Biochemist: The target is a NinX family phage protein from Vibrio: MALVSIDNLKGIALDWALAKAEQLPIKLDPMGFMKDSPSSSQAGYWVWDDDVNGGRMWLIGHGDFSPSSNWHQGGEIIEREQIEIIPPCAEFQHWTAKLQDGDFQQKGATALEASMKAYVMSALGDELEVPDLLLAG

The starting antibody Fv, numbered sequentially along each chain, is: VH: EVQLLESGGRLVQPGGSLTLSCAASGFSFRRSRMSWLRQAPGKGLEWVSGIITIIGKTYYAASVKGRFTISRDNSKNTLYLQMNSLTADDTAVYYCAKEEQLDIFFGLFEYWGQGTLVTVSS VL: DIQMTQSPSTLSASVGDRVNITCRASQSIYDDLAWYQQKPGKAPKFLMYKASTLYTGVPSRFSGSGSGTEFTLTISSLQPDDFATYYCQHYWFLPVTFGQGTKVEIK

Predicted structure:
């Protein structure tokens, strides 16, 4: 576990943090014993989701459970949380996302990344302990 | 201080319907995993249904699926259980429970209400 | 579904006795095993999780052991407050299920 600022969360680590923020059940499967998943037999952190894929396990990241890069998944969070999205402008070349009248602000390379970071910050705080396995990749 | 107060248990005829309520306080209800459990008189514990309050995702034991509906109102910090097509096998004390969040997996029931009795009898 | 079987169903003991309660799962649940204490007319109390980790405020006379399919709850020196029914419960996946209970009675 390493302490990471929300500012520096991206990729699989951000998707893991999103599963935590959503209160989804997370299991570590170091050997890939989980089944009933498009990514079955892969080691990693997994979400169990009864209503998606008939109760299948979801690998966090890797195009499976990936709200930071999948608009279908992340867009539901944006709409539910009413996240404000601000495009790049002449002064700065990043997307900005704001939540709760600007109490939680984050920036990212995409609208979705910025939005998911702002949501994670609102749910989990400014810093988060992240498993080392998720930071190596 | 976490408090859970169930209400709505009463005598109902077979085939009848009933809604249970659980008023919650002392924690972030919106960011919780909540469940209903039951215990028939003189019997053991049975998990009935669960919900992730922020996303509204619901789960049911096979014995109640299709007959019972769990729901919540995050603005009122209240959990509900709508019970339809009741049978004598549904007679029990029903408990509202908040899951422990030390582990992100479901099924650790940290706080329990005092229970409300549902009796299904002619 | 995973079935949880407890033994014994009833146990008579005196204050100061060491008691052991056994729980068996119908398949491996690794260490995803919890213990609860219930007194008559009251809701269960959360005692222990991960087979051996005490919940906050639980006295150190309670301990747990086991993994896979076989688990034991031990009370090292029984106190008057410990006369109750004890339930094991797996939380490996849904549905979570409980053992049938072990009643600890005064001898």
């Amino acid at each position: 576990m390493a302490l990471v600022s929300i500012d520096n969360l991206k990729g699989i680590a951000l998707d893991w943090a999103l599963a935590k923020a959503e209160q989804l059940p997370i299991k570590l499967d170091p050997m890939g014993f989980m089944k009933d998943s498009p990514s079955s037999s892969q080691a990693g952190y997994w979400v169990w989701d009864d209503d998606v894929n008939g109760g299948r396990m979801w690998l966090i990241g890797h195009g499976d459970f990936s709200p930071s890069s999948n608009w279908h998944q992340g867009g539901e969070i944006i709409e539910r949380e009413q996240i404000e999205i601000i495009p790049p402008c002449a002064e700065f070349q990043h997307w900005t996302a704001k939540l709760q009248d600007g109490d939680f602000q984050q920036k990212g390379a995409t609208a979705l990344e910025a939005s998911m970071k702002a949501y994670v910050m609102s749910a989990l705080g400014d810093e988060l302990e992240v498993p080392d396995l998720l930071l190596a990749g | 201080e976490v408090q859970l107060l169930e209400s709505g248990g009463r005598l109902v005829q077979p085939g009848g319907s009933l809604t249970l309520s659980c008023a919650a306080s002392g924690f972030s209800f919106r960011r919780s995993r909540m469940s209903w459990l039951r215990q028939a008189p003189g019997k053991g514990l049975e998990w009935v249904s669960g919900i992730i309050t922020i996303i509204g995702k619901t789960y049911y034991a096979a014995s109640v699926k299709g007959r019972f509906t769990i729901s919540r109102d995050n603005s009122k910090n209240t959990l509900y259980l709508q019970m339809n097509s009741l049978t004598a096998d549904d007679t029990a004390v029903y408990y509202c429970a908040k899951e422990e969040q030390l582990d992100i997996f479901f099924g650790l029931f940290e706080y329990w209400g005092q229970g409300t009795l549902v009796t299904v009898s002619s | 579904d995973i079935q949880m079987t407890q033994s014994p169903s009833t146990l008579s003991a005196s204050v100061g006795d060491r008691v052991n309660i056994t729980c068996r799962a119908s398949q491996s649940i690794y260490d995803d095993l919890a213990w609860y204490q219930q007194k008559p007319g009251k809701a269960p109390k959360f005692l222990m999780y991960k087979a051996s980790t005490l919940y906050t405020g639980v006295p150190s006379r309670f301990s747990g052991s086991g993994s896979g399919t076989e688990f034991t709850l031990t009370i090292s020196s029984l106190q008057p407050d410990d006369f109750a029914t004890y339930y094991c419960q797996h939380y490996w996946f849904l549905p979570v299920t409980f053992g049938q209970g072990t009643k600890v009675e005064i001898k």

Structural biologist: Every structure and binding outcome here is computed, not measured.

Biochemist: What happens with H:arginine 31 to lysine plus H:isoleucine 52 to tyrosine?

Structural biologist: In CDR-H1, H:Arg31 hydrogen-bonds to the backbone of target Ala21 and rests on Ala123. In CDR-H2, H:Ile52 lies against Gln23 and Leu24. Predicted affinity falls sharply, and no reliable pose emerges. Lysine may miss arginine's hydrogen bonding, or tyrosine may be too bulky.

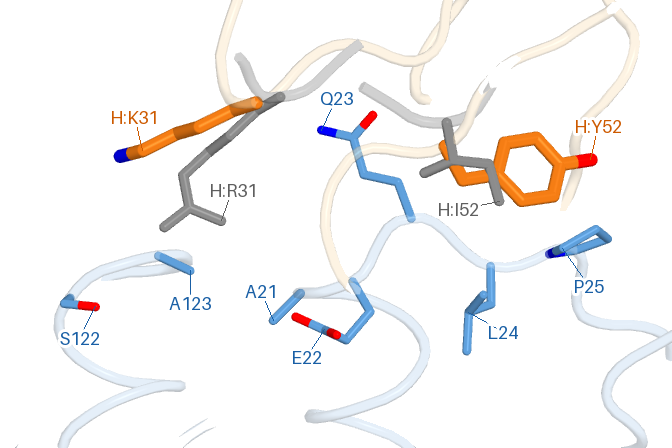
H:Arg31 to lysine and H:Ile52 to tyrosine near Ala21, Gln23 and Leu24, with old side chains gray, new ones orange and target residues blue. Each close-up shows one of several predicted models, with close polar atoms joined by dashes; the text follows the consensus of the predictions, so the two can differ.

Biochemist: And H:arginine 31 to tyrosine with H:arginine 33 to lysine?

Structural biologist: Both arginines bond to target backbone, H:Arg33 at Gln23. The pair is predicted to impair binding severely, leaving the pose uncertain. Lysine keeps the charge, but perhaps that backbone needs arginine's flat group of hydrogen-bond donors.

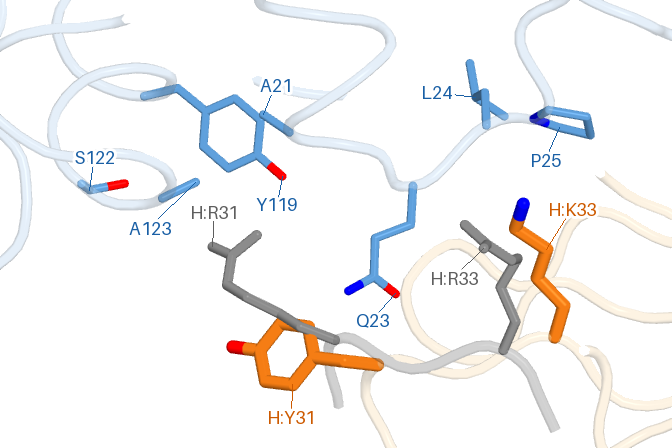
H:Arg31 to tyrosine and H:Arg33 to lysine near Ala21 and Gln23.

Biochemist: What about H:arginine 31 to methionine with L:aspartate 32 to phenylalanine?

Structural biologist: H:Arg31 holds Ala21, while L:Asp32, in CDR-L1, forms a salt bridge with Lys27. Predicted affinity falls far below the incumbent's, still the starting design. The mutant cannot be placed reliably, plausibly because neither nonpolar side chain can supply those polar bonds.

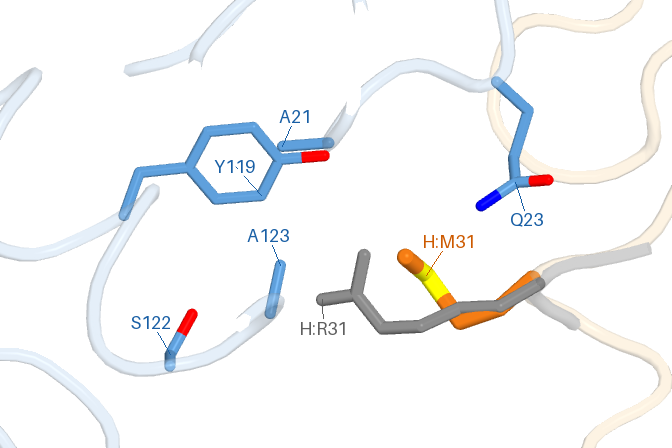
H:Arg31 to methionine near Ala21 and Ala123, laid onto the earlier pose.

Biochemist: Suppose we take H:isoleucine 52 to proline and H:tyrosine 59 to arginine.

Structural biologist: H:Ile52 covers Gln23 and Leu24, and H:Tyr59 lies against Trp48 and Asp50. This is predicted to impair binding greatly, with no dependable pose. Proline could distort CDR-H2, and arginine, despite nearby aspartates, may poorly replace a ring.

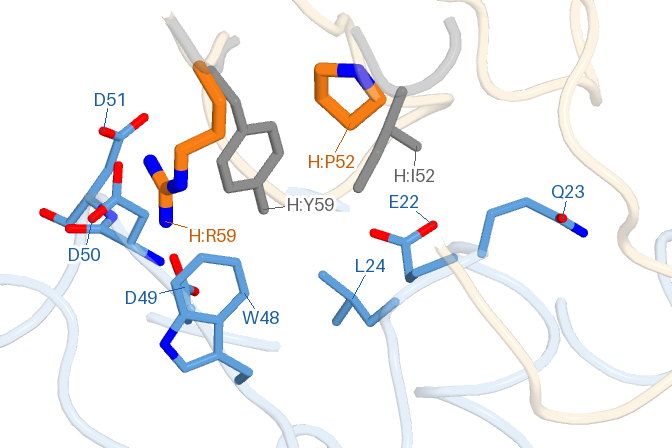
H:Ile52 to proline and H:Tyr59 to arginine near Leu24, Trp48 and Asp50, laid onto the earlier pose.

Biochemist: How does H:arginine 30 to leucine fare with L:leucine 94 to valine?

Structural biologist: H:Arg30 pairs with Glu81, though close to the like-charged Arg80. L:Leu94, in CDR-L3, touches Trp48. Predicted affinity falls steeply, and the docking is unresolved. Losing the salt bridge may outweigh any relief of repulsion, or valine may be too short.

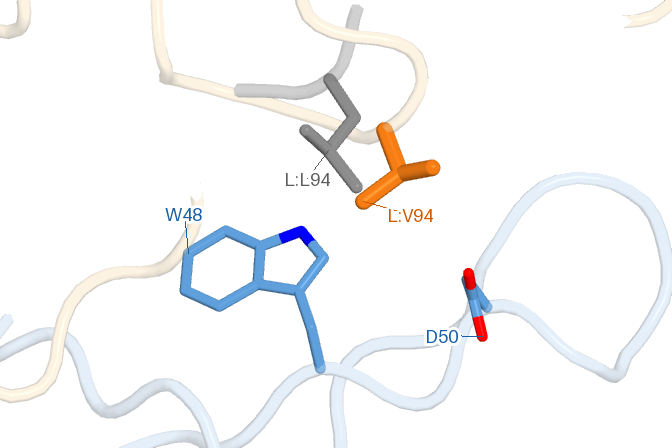
L:Leu94 to valine near Trp48 and Asp50.

Biochemist: And H:lysine 57 to histidine with H:phenylalanine 106 to valine?

Structural biologist: H:Lys57 makes a salt bridge with Asp49, and H:Phe106, in CDR-H3, sits on Pro25. The mutant is predicted to impair binding badly and finds no credible pose. Histidine is mostly neutral, and valine offers proline no aromatic face; either could matter.

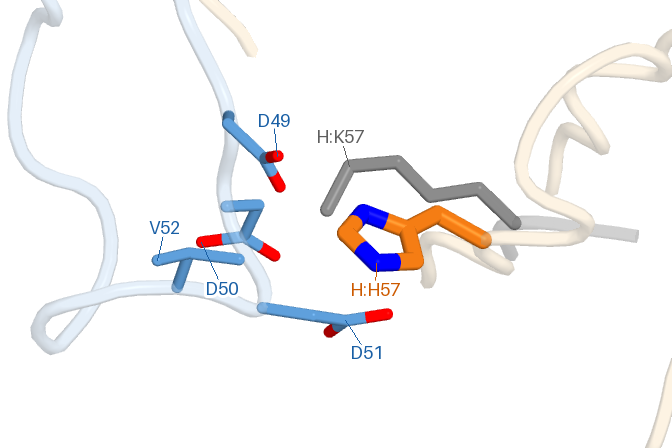
H:Lys57 to histidine near Asp49 and Asp50, laid onto the earlier pose.

Biochemist: What comes of H:arginine 33 to asparagine with L:tyrosine 91 to leucine?

Structural biologist: H:Arg33 bonds to Gln23's backbone, whereas L:Tyr91 only grazes Lys27. There is a large fall in predicted affinity, without a trustworthy pose. Asparagine may not reach the backbone, though the tyrosine could also be supporting the antibody's loops.

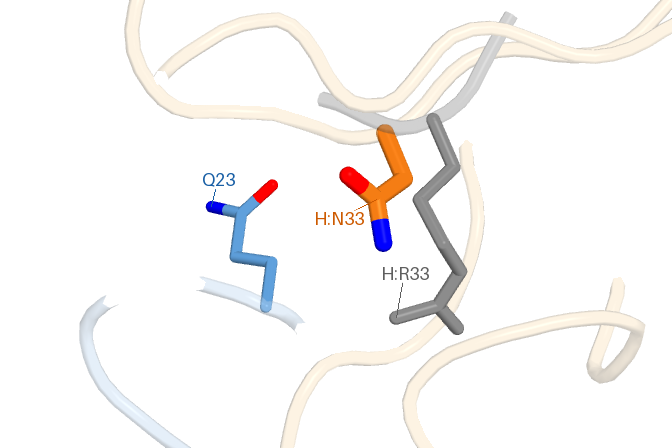
H:Arg33 to asparagine near Gln23.

Biochemist: What if H:lysine 57 to histidine accompanies H:phenylalanine 105 to methionine?

Structural biologist: The lysine pairs with Asp49, and H:Phe105 leans on Lys27. Predicted affinity falls heavily, and the placement is again doubtful. Two setbacks with histidine suggest the charge matters, but neither isolates that replacement.

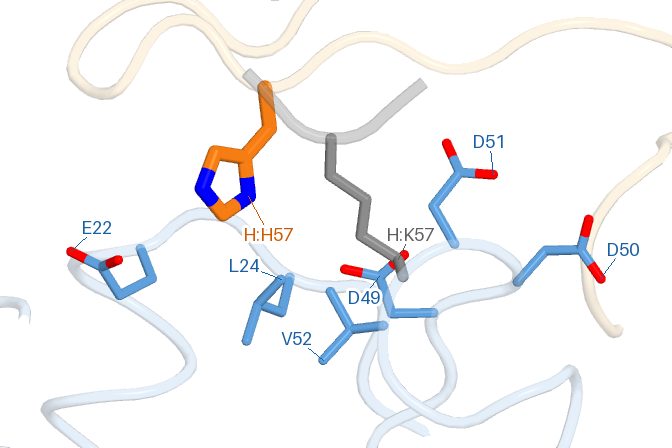
H:Lys57 to histidine near Asp49 and Asp51.

Biochemist: And H:arginine 30 to histidine with H:arginine 31 to serine?

Structural biologist: These neighbors engage Glu81 and the Ala21 backbone, respectively. Replacing both is predicted to impair binding drastically, with no settled pose. Shorter, largely uncharged side chains probably cannot span those gaps.

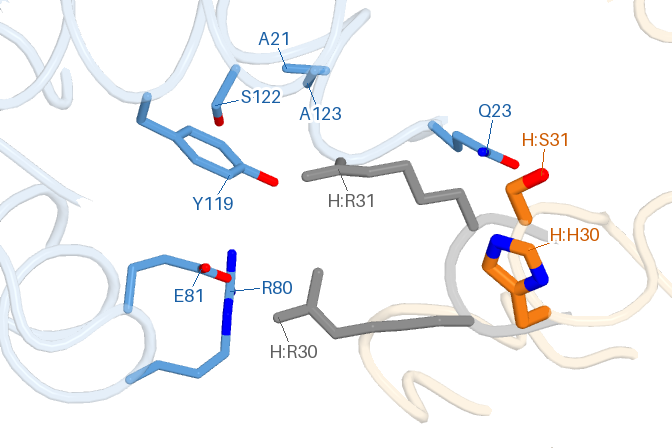
H:Arg30 to histidine and H:Arg31 to serine near Glu81 and Ala21.

Biochemist: What about H:isoleucine 104 to leucine with L:phenylalanine 93 to glycine?

Structural biologist: H:Ile104, in CDR-H3, touches Ile26, while L:Phe93, in CDR-L3, has no consistent target contact. Predicted affinity rises greatly, making this mutant the incumbent. H:Leu104 nestles against Trp16 and Ile26 and forms a backbone-to-backbone hydrogen bond with Ile26. L:Gly93 just brushes Trp48. Elsewhere, H:Arg33 and H:Tyr59 gain bonds to the backbones of Leu24 and Trp48, respectively, and H:Ile54 meets Arg80. Leucine's different branching or glycine's flexibility may let the loops settle better, but the credit cannot be divided.

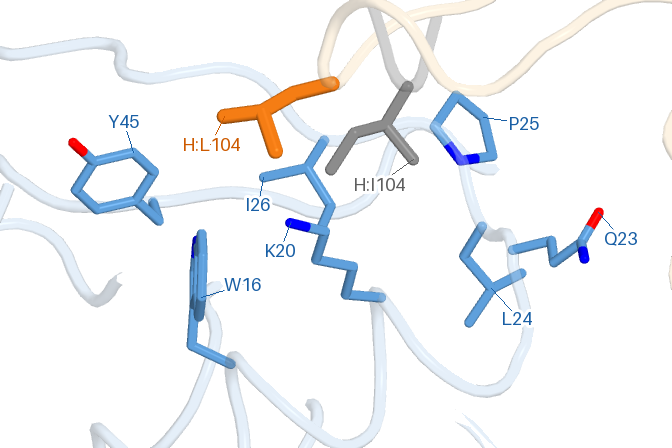
H:Ile104 to leucine near Trp16 and Ile26.

Biochemist: On that background, how do H:glutamine 101 to tyrosine and L:leucine 94 to isoleucine do?

Structural biologist: H:Gln101, in CDR-H3, now hardly reaches Gln23, and L:Leu94 rests on Trp48. The pair is predicted to improve binding clearly, so both join the incumbent. H:Tyr101 lies against Gln23, and L:Ile94 keeps the Trp48 contact. H:Ser32 gains a backbone hydrogen bond to Gln23, and L:Trp92 meets Trp48. However, H:Leu104 loses both interactions with Ile26, and H:Lys65 leaves Asp51. Better coverage of Gln23 and Trp48 may outweigh those losses.

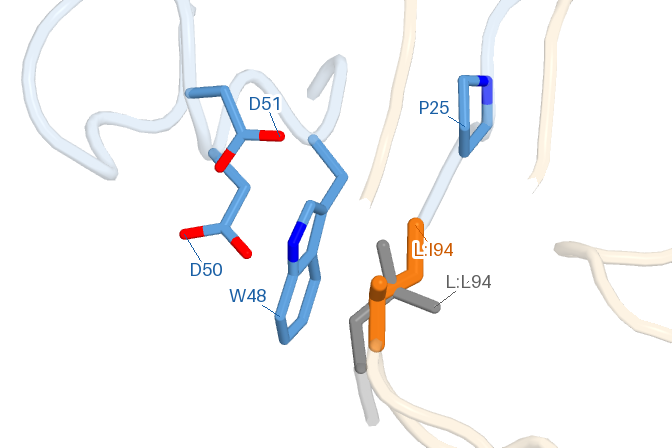
L:Leu94 to isoleucine near Trp48 and Pro25.

Biochemist: And H:isoleucine 54 to threonine with H:aspartate 103 to lysine?

Structural biologist: In the incumbent, H:Ile54 rests on Arg80, and H:Asp103 forms a salt bridge with Lys20. Predicted affinity falls a long way, and no convincing pose remains. The charge reversal probably repels Lys20, while threonine offers less nonpolar surface.

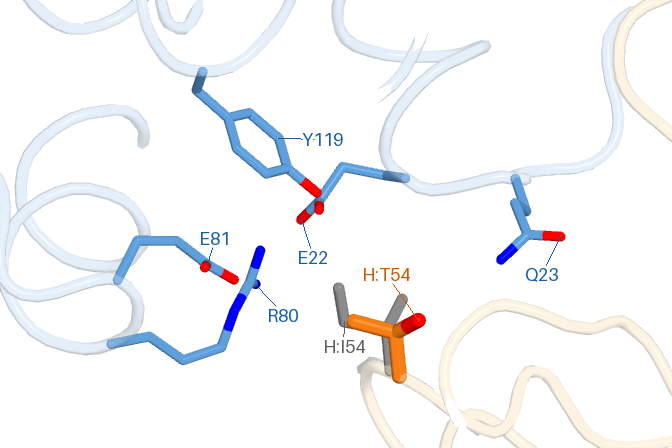
H:Ile54 to threonine near Arg80 and Glu22.

Biochemist: What follows from H:arginine 31 to asparagine with H:serine 32 to glycine?

Structural biologist: H:Arg31 now hydrogen-bonds with Ala21, Gln23 and Tyr119 and touches Ala123, while H:Ser32 has its backbone bond to Gln23. The replacements are predicted to impair binding severely, and the pose is unreliable. Asparagine probably cannot reproduce that network, and glycine may loosen the loop.

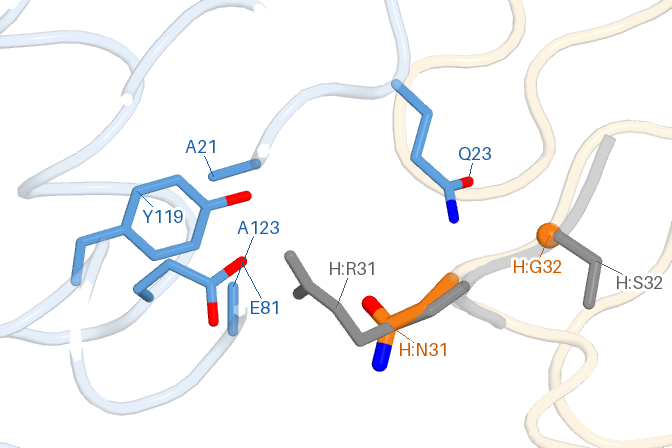
H:Arg31 to asparagine and H:Ser32 to glycine near Ala21, Gln23 and Tyr119, laid onto the earlier pose.

Biochemist: How about H:isoleucine 55 to valine with H:phenylalanine 106 to methionine?

Structural biologist: H:Ile55 spans Glu22 and Leu24, and H:Phe106 covers Pro25. Predicted affinity falls sharply. H:Val55 keeps Glu22 but loses Leu24, while H:Met106 still touches Pro25. H:Arg33's bond to Leu24 and L:Trp92's contact with Trp48 also disappear. The fit around this target loop seems sensitive even to conservative replacements.

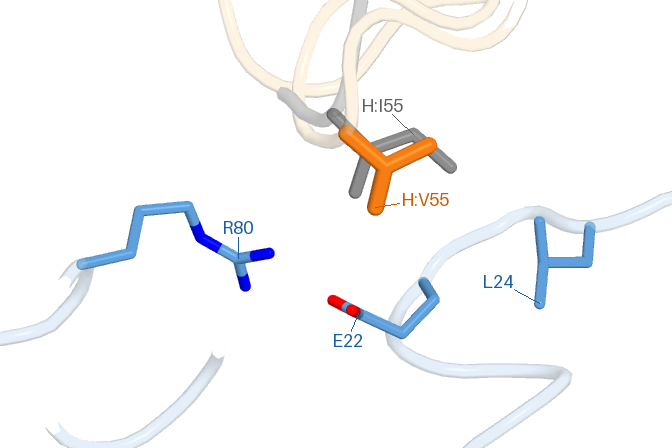
H:Ile55 to valine near Glu22 and Leu24.

Biochemist: And H:tyrosine 59 to arginine with H:phenylalanine 106 to arginine?

Structural biologist: Both rings lie against Pro25, and H:Tyr59 also touches Asp50. This mutant is predicted to impair binding greatly and lacks a dependable pose. Flexible, charged side chains probably suit proline's nonpolar ring poorly.

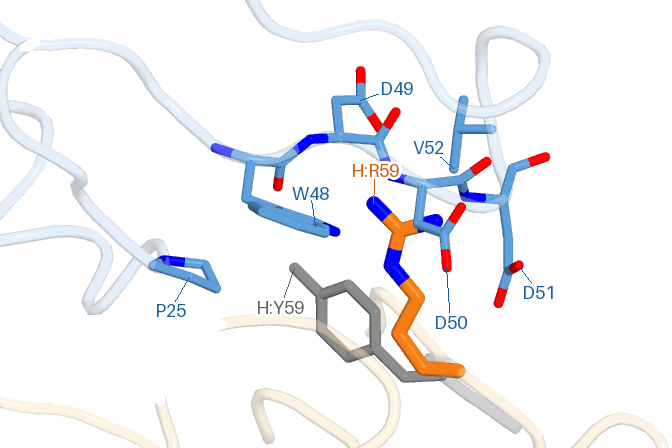
H:Tyr59 to arginine near Pro25 and Asp50, laid onto the earlier pose.

Biochemist: Which design is best overall?

Structural biologist: The incumbent carrying H:Tyr101, H:Leu104, L:Gly93 and L:Ile94. Its predicted affinity is far above the starting design's, and its interface is modelled with confidence.

Its sequence is: VH: EVQLLESGGRLVQPGGSLTLSCAASGFSFRRSRMSWLRQAPGKGLEWVSGIITIIGKTYYAASVKGRFTISRDNSKNTLYLQMNSLTADDTAVYYCAKEEYLDLFFGLFEYWGQGTLVTVSS VL: DIQMTQSPSTLSASVGDRVNITCRASQSIYDDLAWYQQKPGKAPKFLMYKASTLYTGVPSRFSGSGSGTEFTLTISSLQPDDFATYYCQHYWGIPVTFGQGTKVEIK

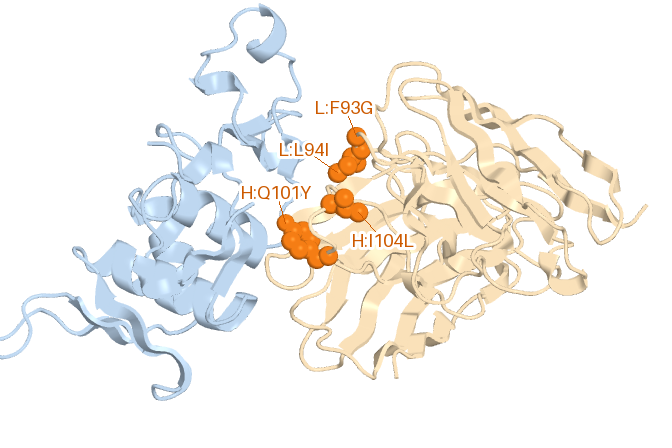
The whole final complex, with the target pale blue, the binder pale orange and side chains differing from the start as orange spheres.

Biochemist: What does this target want from a binder?

Structural biologist: The predictions favor hydrogen bonds to the target backbone at Ala21, Gln23 and Leu24, supplied by H:Arg31 and H:Arg33, with H:Ser32 also engaging Gln23. Around these they favor close packing: H:Ile52 and H:Ile55 at Leu24, H:Ile54 at Arg80, H:Tyr101 at Gln23, and the rings of H:Tyr59, H:Phe105 and H:Phe106 at Pro25. Trp48 takes nonpolar cover from H:Phe105, L:Trp92 and L:Ile94. Charges are matched, with H:Arg30 facing Glu81, H:Lys57 facing Asp49, H:Asp103 facing Lys20 and L:Asp32 facing Lys27.

They disfavor replacing the CDR-H1 arginines, breaking salt bridges, shortening the nonpolar side chains at the interface or giving up the rings around Pro25. Both predicted gains come from changes in CDR-H3 and CDR-L3 that spare those features, including H:Leu104 and L:Gly93, whose benefit the final contacts do not explain. Since all replacements come in pairs, each position's preference remains an inference.